# Mutating a minibinder against ALG13

Target sequence: MAMKQVVFVTVGTTMFDKLIQVVESEEFKKVLKEEKISKIIIQYGRGKKPNLENSSELEVETYSLKEDITDDFRCSDLVISHAGAGSCLEALEWKKRLIIVVNNQLMGNHQMELAKKLQANHNALCCTPNTLTETLKSASSFKFRVLDSPQTLNFVKFLDSVV

Starting binder sequence: SMREKFLSFLFKGADKQGFSEKEAKIAKKAVKDVVDEVLGEGEFSEEEAFKRVVSKLRPKLIEDMENN

Modelled complex:
Amino acid sequence: MAMKQVVFVTVGTTMFDKLIQVVESEEFKKVLKEEKISKIIIQYGRGKKPNLENSSELEVETYSLKEDITDDFRCSDLVISHAGAGSCLEALEWKKRLIIVVNNQLMGNHQMELAKKLQANHNALCCTPNTLTETLKSASSFKFRVLDSPQTLNFVKFLDSVV
Amino acid sequence: SMREKFLSFLFKGADKQGFSEKEAKIAKKAVKDVVDEVLGEGEFSEEEAFKRVVSKLRPKLIEDMENN
Repeated sequence: MAMKQVVFVTVGTTMFDKLIQVVESEEFKKVLKEEKISKIIIQYGRGKKPNLENSSELEVETYSLKEDITDDFRCSDLVISHAGAGSCLEALEWKKRLIIVVNNQLMGNHQMELAKKLQANHNALCCTPNTLTETLKSASSFKFRVLDSPQTLNFVKFLDSVV
Repeated sequence: SMREKFLSFLFKGADKQGFSEKEAKIAKKAVKDVVDEVLGEGEFSEEEAFKRVVSKLRPKLIEDMENN
């Protein structure tokens, strides 16, 4: 019995219009259908609202900011996140499949170091906006490894809370 | 010193996470190594240096725990 899947796309409180442009595209929507994804939730932050409408095949929920986004992580089967450490680690805490989309215009490499390590450890797949649609196709066959140490995750969350 | 401030603060944070003795040693070594790396890279304000430390420390912790 096939189960319907929910995808949560988040850019946190930032602006990442290139990512939003990809997820609103007809090409991306076609892959969502092929992967049996029937609902997409998009937090677009301070950027442009996605131009994507509900249909009989795809339920769409979008918002700029929300006081508590925990339920959107919890209810999803796959998280597509900007390279923000908090969003990525929350997805992994809920043991969600994770695609990290990096912004090509980042100053310095520090934000990308976490994303690269998570991919090298097979905890996530990393891509750019230009490669996101292909990465979504690959995610169904990728074996995502769970982080083994909850104390490590708790320490990383502590680090996020003090910076 | 900035180094002493960062180490004291971050070691205290690590001590609150319930690490095993082995995990605590790994975490504190990672903290020390990253703090020394960032402070060796150049002159930063305290705020900027700390942000750089946190940014590098997140992936370092994951890697070091996975590798022992």

The target is the UDP-N-acetylglucosamine transferase subunit ALG13 of Artemia franciscana. The site is largely helical, with a hydrophobic stretch including Phe155, Val156, Phe158, Leu159 and Val162, and polar residues such as Lys117, Asn121 and Arg145. The 68-residue binder meets it mainly through helices 1 and 3. Below, residues numbered up to 68 are the binder's, and higher numbers are the target's.

The structures are models, so read every effect on binding as a prediction. Each mutant is compared with the working design, the best so far.

## Glutamine in place of Glu66

Q: What does neutralizing Glu66, on helix 3, do?

A: Predicted binding is about the same, so the mutation is not kept. Glu66 forms a salt bridge with Arg145 but sits near the like-charged Asp148. Glutamine hydrogen-bonds to Arg145 and rests against Asn121 and Leu147, apparently an even trade.

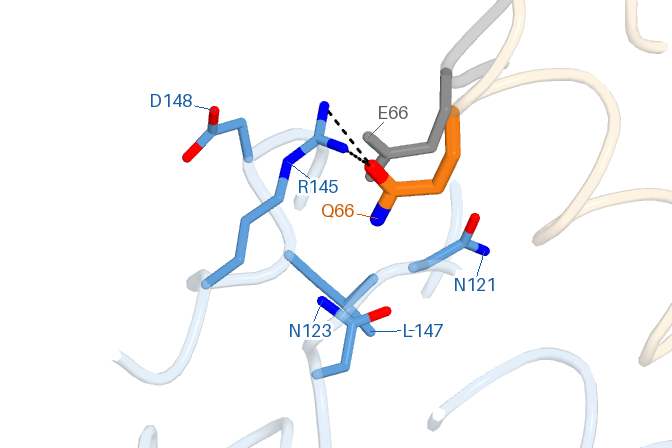
Glutamine (orange) in place of Glu66 (gray), with target residues Asn121, Arg145, Leu147 and Asp148 (blue). The close-ups each come from a single predicted structure, whose polar contacts are dashed; some don't hold up in repeat predictions, and the text doesn't count them.

## Phenylalanine in place of Leu57, arginine in place of Glu63

Q: How do these two helix 3 mutations fare?

A: The mutant is far less likely to bind, by the model, and is dropped. Leu57 touches Leu159 and Glu63 pairs with Lys117, but the mutant cannot be placed reliably. Crowding by the ring or repulsion from Lys117 could be responsible.

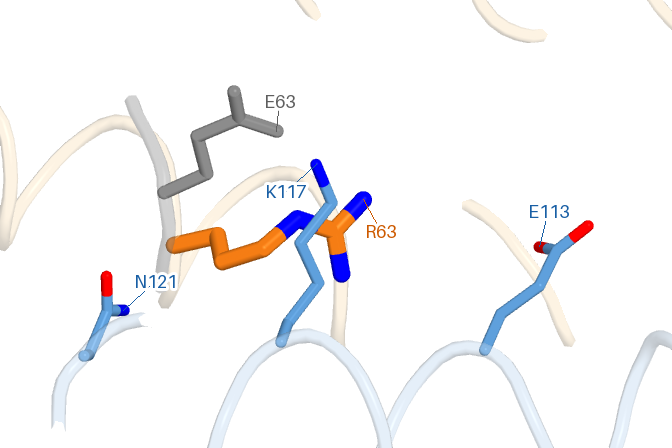
Arginine in place of Glu63, overlaid on the earlier pose, near Glu113, Lys117 and Asn121.

## Methionine in place of Phe9, arginine in place of Glu23

Q: What follows from changing helices 1 and 2 together?

A: Predicted affinity is lower, and neither mutation stays. Phe9 lies against Phe158 and Val162, while Glu23 hydrogen-bonds to Ser149. The mutant's position is uncertain, and either loss might matter.

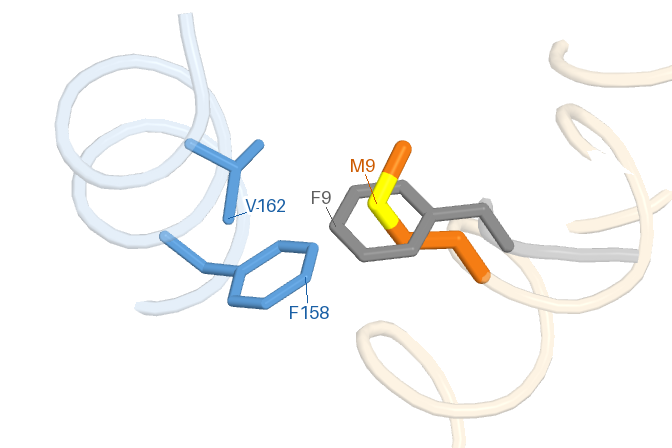
Methionine in place of Phe9, beside Phe158 and Val162.

## Histidine in place of Arg52

Q: Does this helix 3 swap affect binding?

A: The prediction hardly moves, and Arg52 stays. Neither side chain touches the target consistently, which probably explains the indifference.

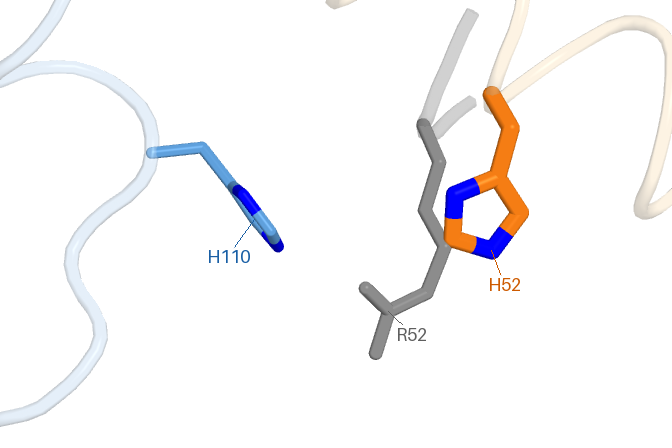
Histidine in place of Arg52, shown with His110.

## Methionine in place of Arg58

Q: What happens when this helix 3 position loses its charge?

A: Predicted binding is much stronger, and this becomes the working design. Arg58 bridges to Asp160 but also lies against the nonpolar Ala85, Leu114 and Val156. Methionine contacts His110, Val156 and Leu159, while Val54 reaches His110 and Ile62 reaches Lys117. Partly burying arginine's charge may cost more than the salt bridge repays.

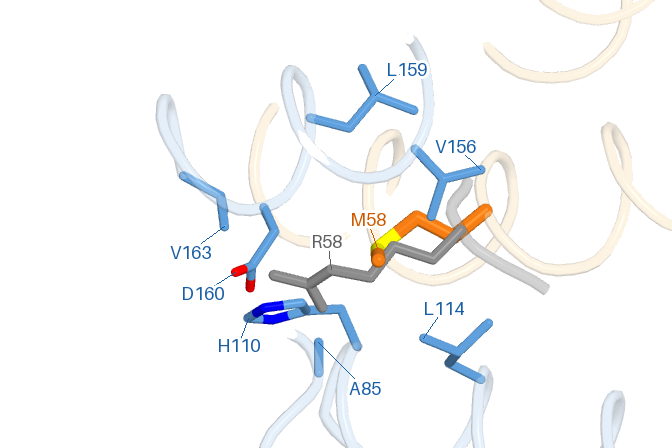
Methionine in place of Arg58, among His110, Leu114, Val156, Leu159 and Asp160.

## Leucine in place of Ala14, alanine in place of Pro59

Q: How does the model rate these mutations in helices 1 and 3?

A: The pair is strongly disfavored by the calculation and discarded. Leucine keeps Ala14's contact with Phe155, and alanine keeps Pro59's with Lys117 while adding Glu113. Other contacts come and go without explaining the drop. Removing proline might reshape helix 3, but neither mutation is tested alone.

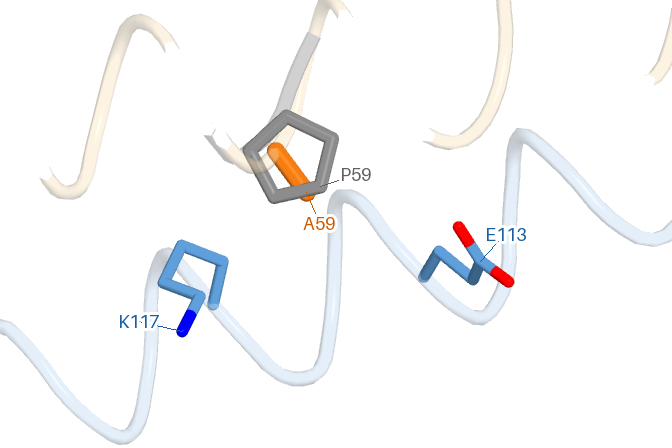
Alanine in place of Pro59, beside Glu113 and Lys117.

## Aspartate in place of Phe50

Q: What does an acid do here on helix 3?

A: It is predicted to impair binding severely, so Phe50 stays. The ring rests on Val162, whereas the mutant finds no dependable binding arrangement. A charge probably suits these nonpolar surroundings poorly and may also unsettle the binder's fold.

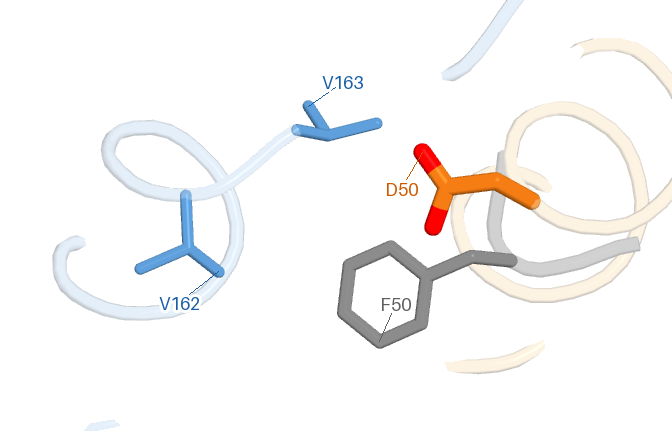
Aspartate in place of Phe50, overlaid on the earlier pose, near Val162 and Val163.

## Leucine in place of Gln17

Q: How does a nonpolar side chain fare at this helix 1 position?

A: Predicted binding is weaker, and Gln17 stays. Both side chains touch Asn154 and Phe155, so the contacts leave the loss unexplained. A neutral amide may better suit the polar Asn154.

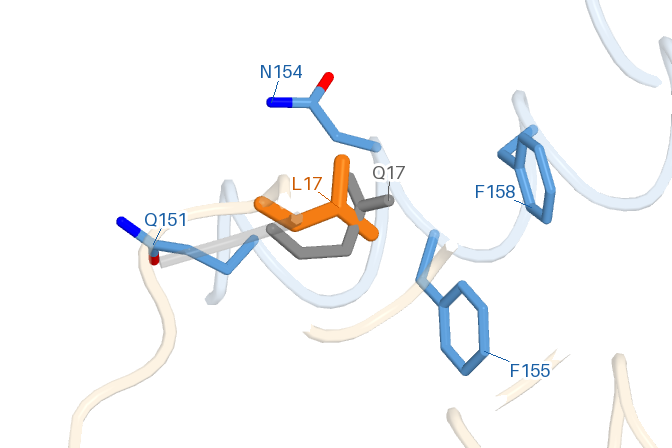
Leucine in place of Gln17, near Gln151, Asn154, Phe155 and Phe158.

## Methionine in place of Leu61

Q: What comes of a more flexible side chain here on helix 3?

A: Predicted affinity is essentially level, and Leu61 remains. Leucine touches Phe155 and Val156, and methionine only Phe155. Nonpolar cover for that ring may be enough.

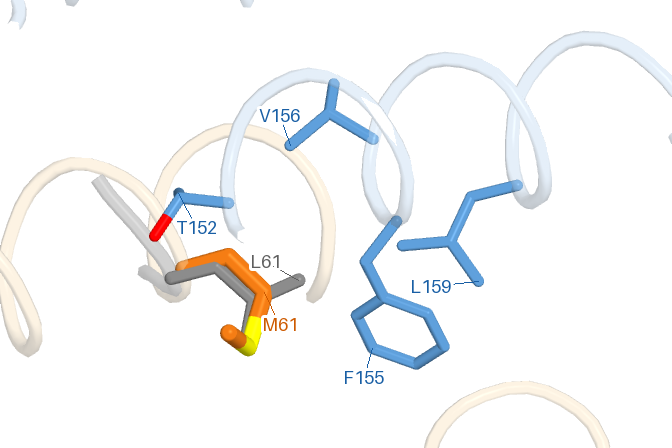
Methionine in place of Leu61, near Phe155, Val156 and Leu159.

## Glutamate in place of Gln17, isoleucine in place of Met58

Q: How do an acid and a branched side chain fare together?

A: Predicted binding is far weaker, and both are dropped. Glu17 still meets Asn154 and Phe155. Ile58 keeps Val156 and Leu159 but exchanges His110 for Leu114, and Val54 also loses His110. Branching may fit poorly, though the new charge could contribute.

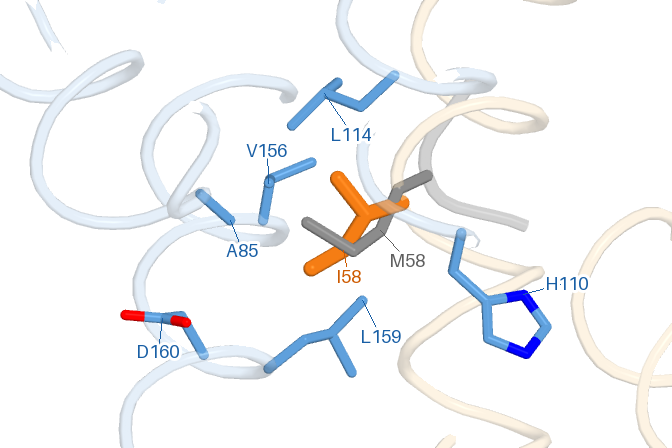
Isoleucine in place of Met58, among His110, Leu114, Val156 and Leu159.

## Aspartate in place of Glu63, glutamine in place of Glu66

Q: What results from changing both of these helix 3 glutamates?

A: The pair is predicted to improve binding and joins Met58 in the working design. Asp63 keeps the Lys117 salt bridge and adds a hydrogen bond to Asn121. Gln66 gives up glutamate's Arg145 salt bridge and Asn121 hydrogen bond, but hydrogen-bonds to Asn123 and Arg145, including through backbone, and touches Leu147. Gln66 alone made little difference in the starting design, so the gain may come from Asp63 or the combination.

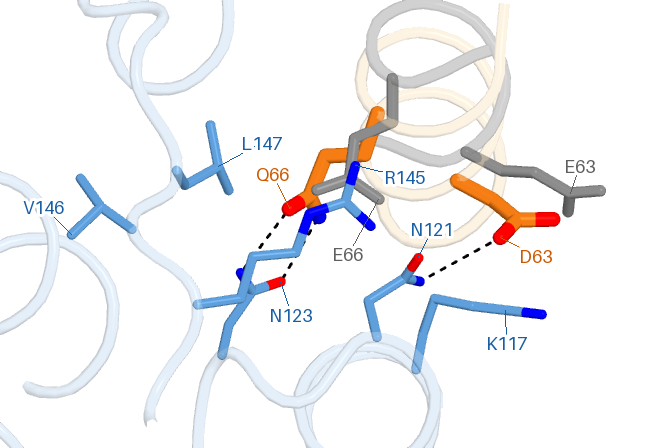
Aspartate in place of Glu63 and glutamine in place of Glu66, with Lys117, Asn121, Asn123 and Arg145.

## Isoleucine in place of Ala14

Q: What does extra bulk do here on helix 1?

A: The mutant is about as likely to bind, by the model, and Ala14 stays. Isoleucine touches Phe155 as alanine does, while Val31 loses that contact, perhaps cancelling any benefit.

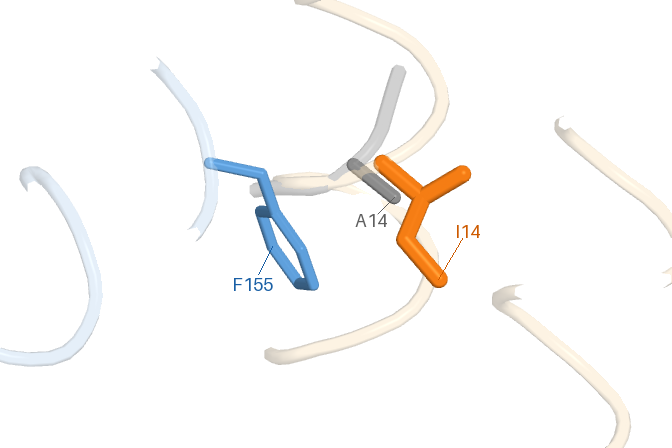
Isoleucine in place of Ala14, beside Phe155.

## Proline in place of Gly13 and of Ala27

Q: How do prolines fare in helices 1 and 2?

A: Predicted affinity is much lower, and both are rejected. Gly13 only grazes Phe155 and Phe158, and Ala27 grazes Phe155. The mutant has no trustworthy placement. Proline lacks the backbone hydrogen that helices use for bonding, so either mutation may distort the fold.

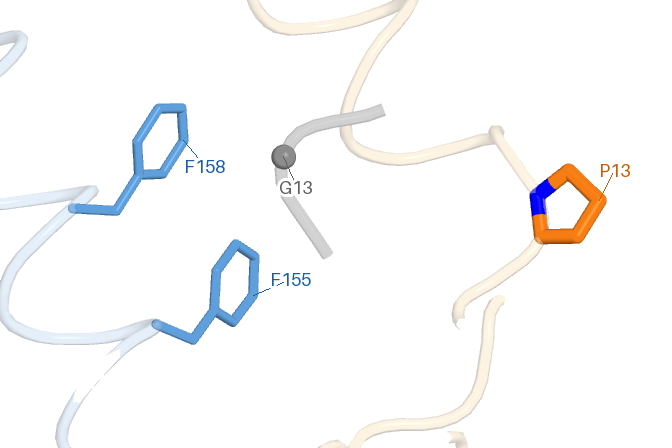
Proline in place of Gly13, overlaid on the earlier pose, near Phe155 and Phe158.

## Isoleucine in place of Met58, serine in place of Gln66

Q: What is the effect of this helix 3 pair?

A: The calculation strongly disfavors it, and the working design stands. Ile58 gains Leu114 and loses Asp160, this time keeping His110. The shorter Ser66 hydrogen-bonds to Asn121 but misses Asn123, Arg145 and Leu147, while Asp63 and Asn67 lose their bonds to Asn121. Both Ile58 mutants fare badly, though each carries a second mutation.

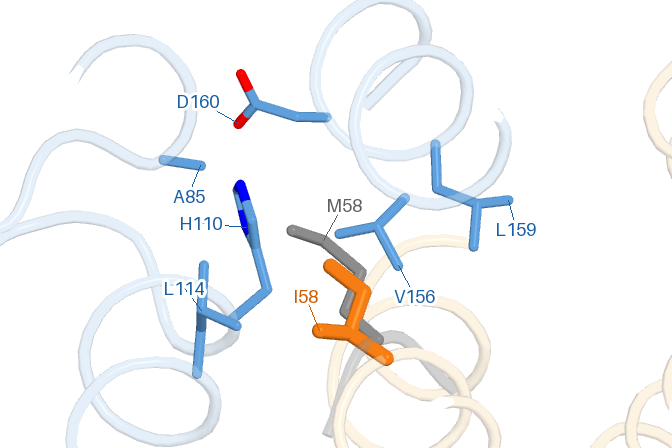
Isoleucine in place of Met58, near His110, Leu114, Val156 and Asp160.

## Lysine in place of Gln17, glutamine in place of Met58

Q: How do these two polar substitutions fare?

A: The mutant is less likely to bind, by the model, and is set aside. Lys17 adds Phe158 to glutamine's contacts. Gln58 keeps Val156 and Leu159 and hydrogen-bonds to the Val156 backbone, but loses His110 and Asp160. An amide may suit this nonpolar patch less well, although lysine could share the blame.

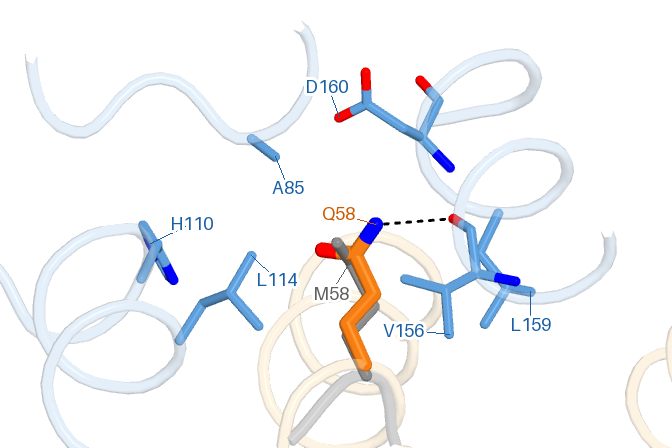
Glutamine in place of Met58, among His110, Val156, Leu159 and Asp160.

## Isoleucine in place of Gly13, leucine in place of Phe50

Q: What if helix 1 gains bulk while helix 3 loses some?

A: Predicted binding barely changes, so neither mutation is kept. Ile13 rests against Phe155 and Phe158, which glycine only skims, but Leu50 and Phe9 both lose hold of Val162. Gains and losses may offset each other.

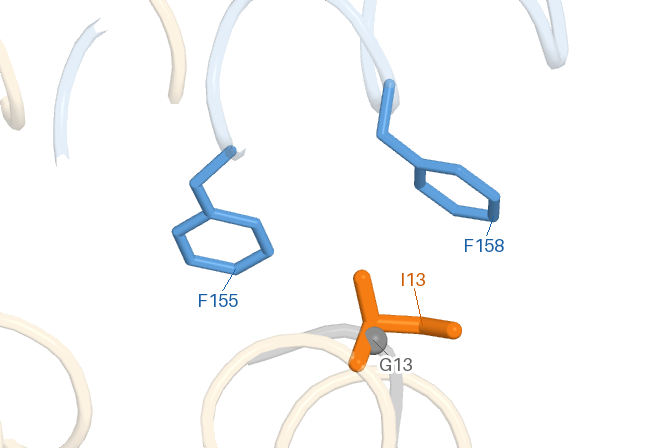
Isoleucine in place of Gly13, beside Phe155 and Phe158.

## Phenylalanine in place of Gly13

Q: What does a ring do at this helix 1 position?

A: Predicted affinity is similar, and Gly13 stays. Phe13 makes fuller contact with Phe155 and Phe158, but Phe9 loses Val162 and Lys51 loses Val163. Added bulk seems to redistribute the packing.

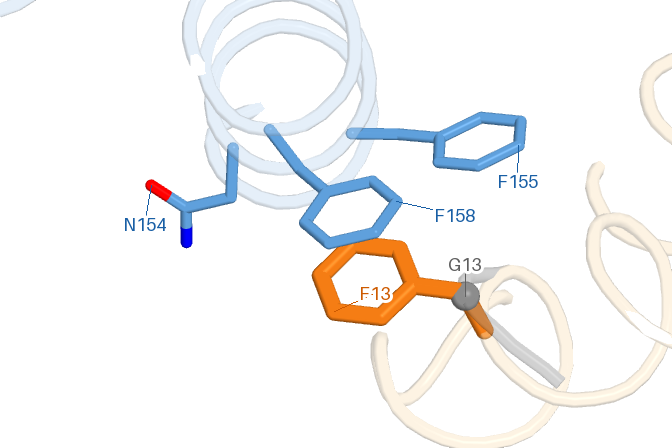
Phenylalanine in place of Gly13, near Asn154, Phe155 and Phe158.

## The final design

The best design carries Met58, Asp63 and Gln66. Its predicted binding is far stronger than the starting design's, and its interface is modelled with confidence.

Final sequence: SMREKFLSFLFKGADKQGFSEKEAKIAKKAVKDVVDEVLGEGEFSEEEAFKRVVSKLMPKLIDDMQNN

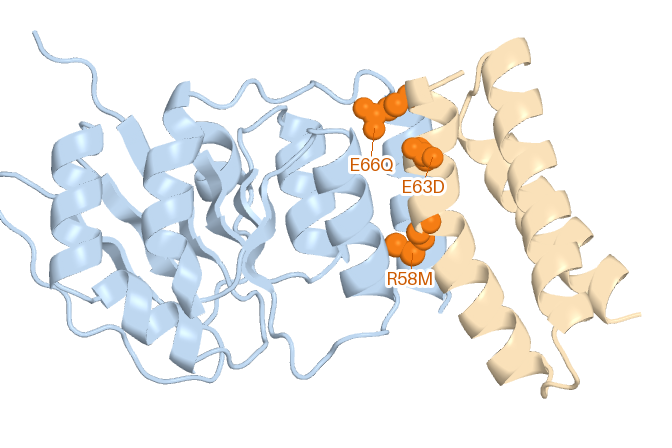
The final complex, with the target pale blue, the binder pale orange and the mutated side chains as orange spheres.

## What this target wants

The predictions favor nonpolar cover for the target's hydrophobic stretch. Binder residues Ala14, Phe19, Val31 and Leu61 meet Phe155, while Phe9, Phe50, Val54 and Leu57 cover Phe158, Leu159 and Val162 between them. The clearest gain comes from flexible, uncharged methionine at position 58, against Val156 and Leu159.

On the polar side, the calculation favors a short acid at 63, facing Lys117 and Asn121, together with glutamine at 66, reaching Asn123 and Arg145. Glutamine is also preferred at 17. Extra nonpolar bulk at 13 or 14 brings no predicted gain.

The predictions argue against aspartate at 50, leucine at 17 and arginine at 58. Isoleucine or glutamine at 58, arginine at 63, loss of Pro59 and new prolines in helices 1 and 2 also warrant caution, though each appears only in a disfavored pair.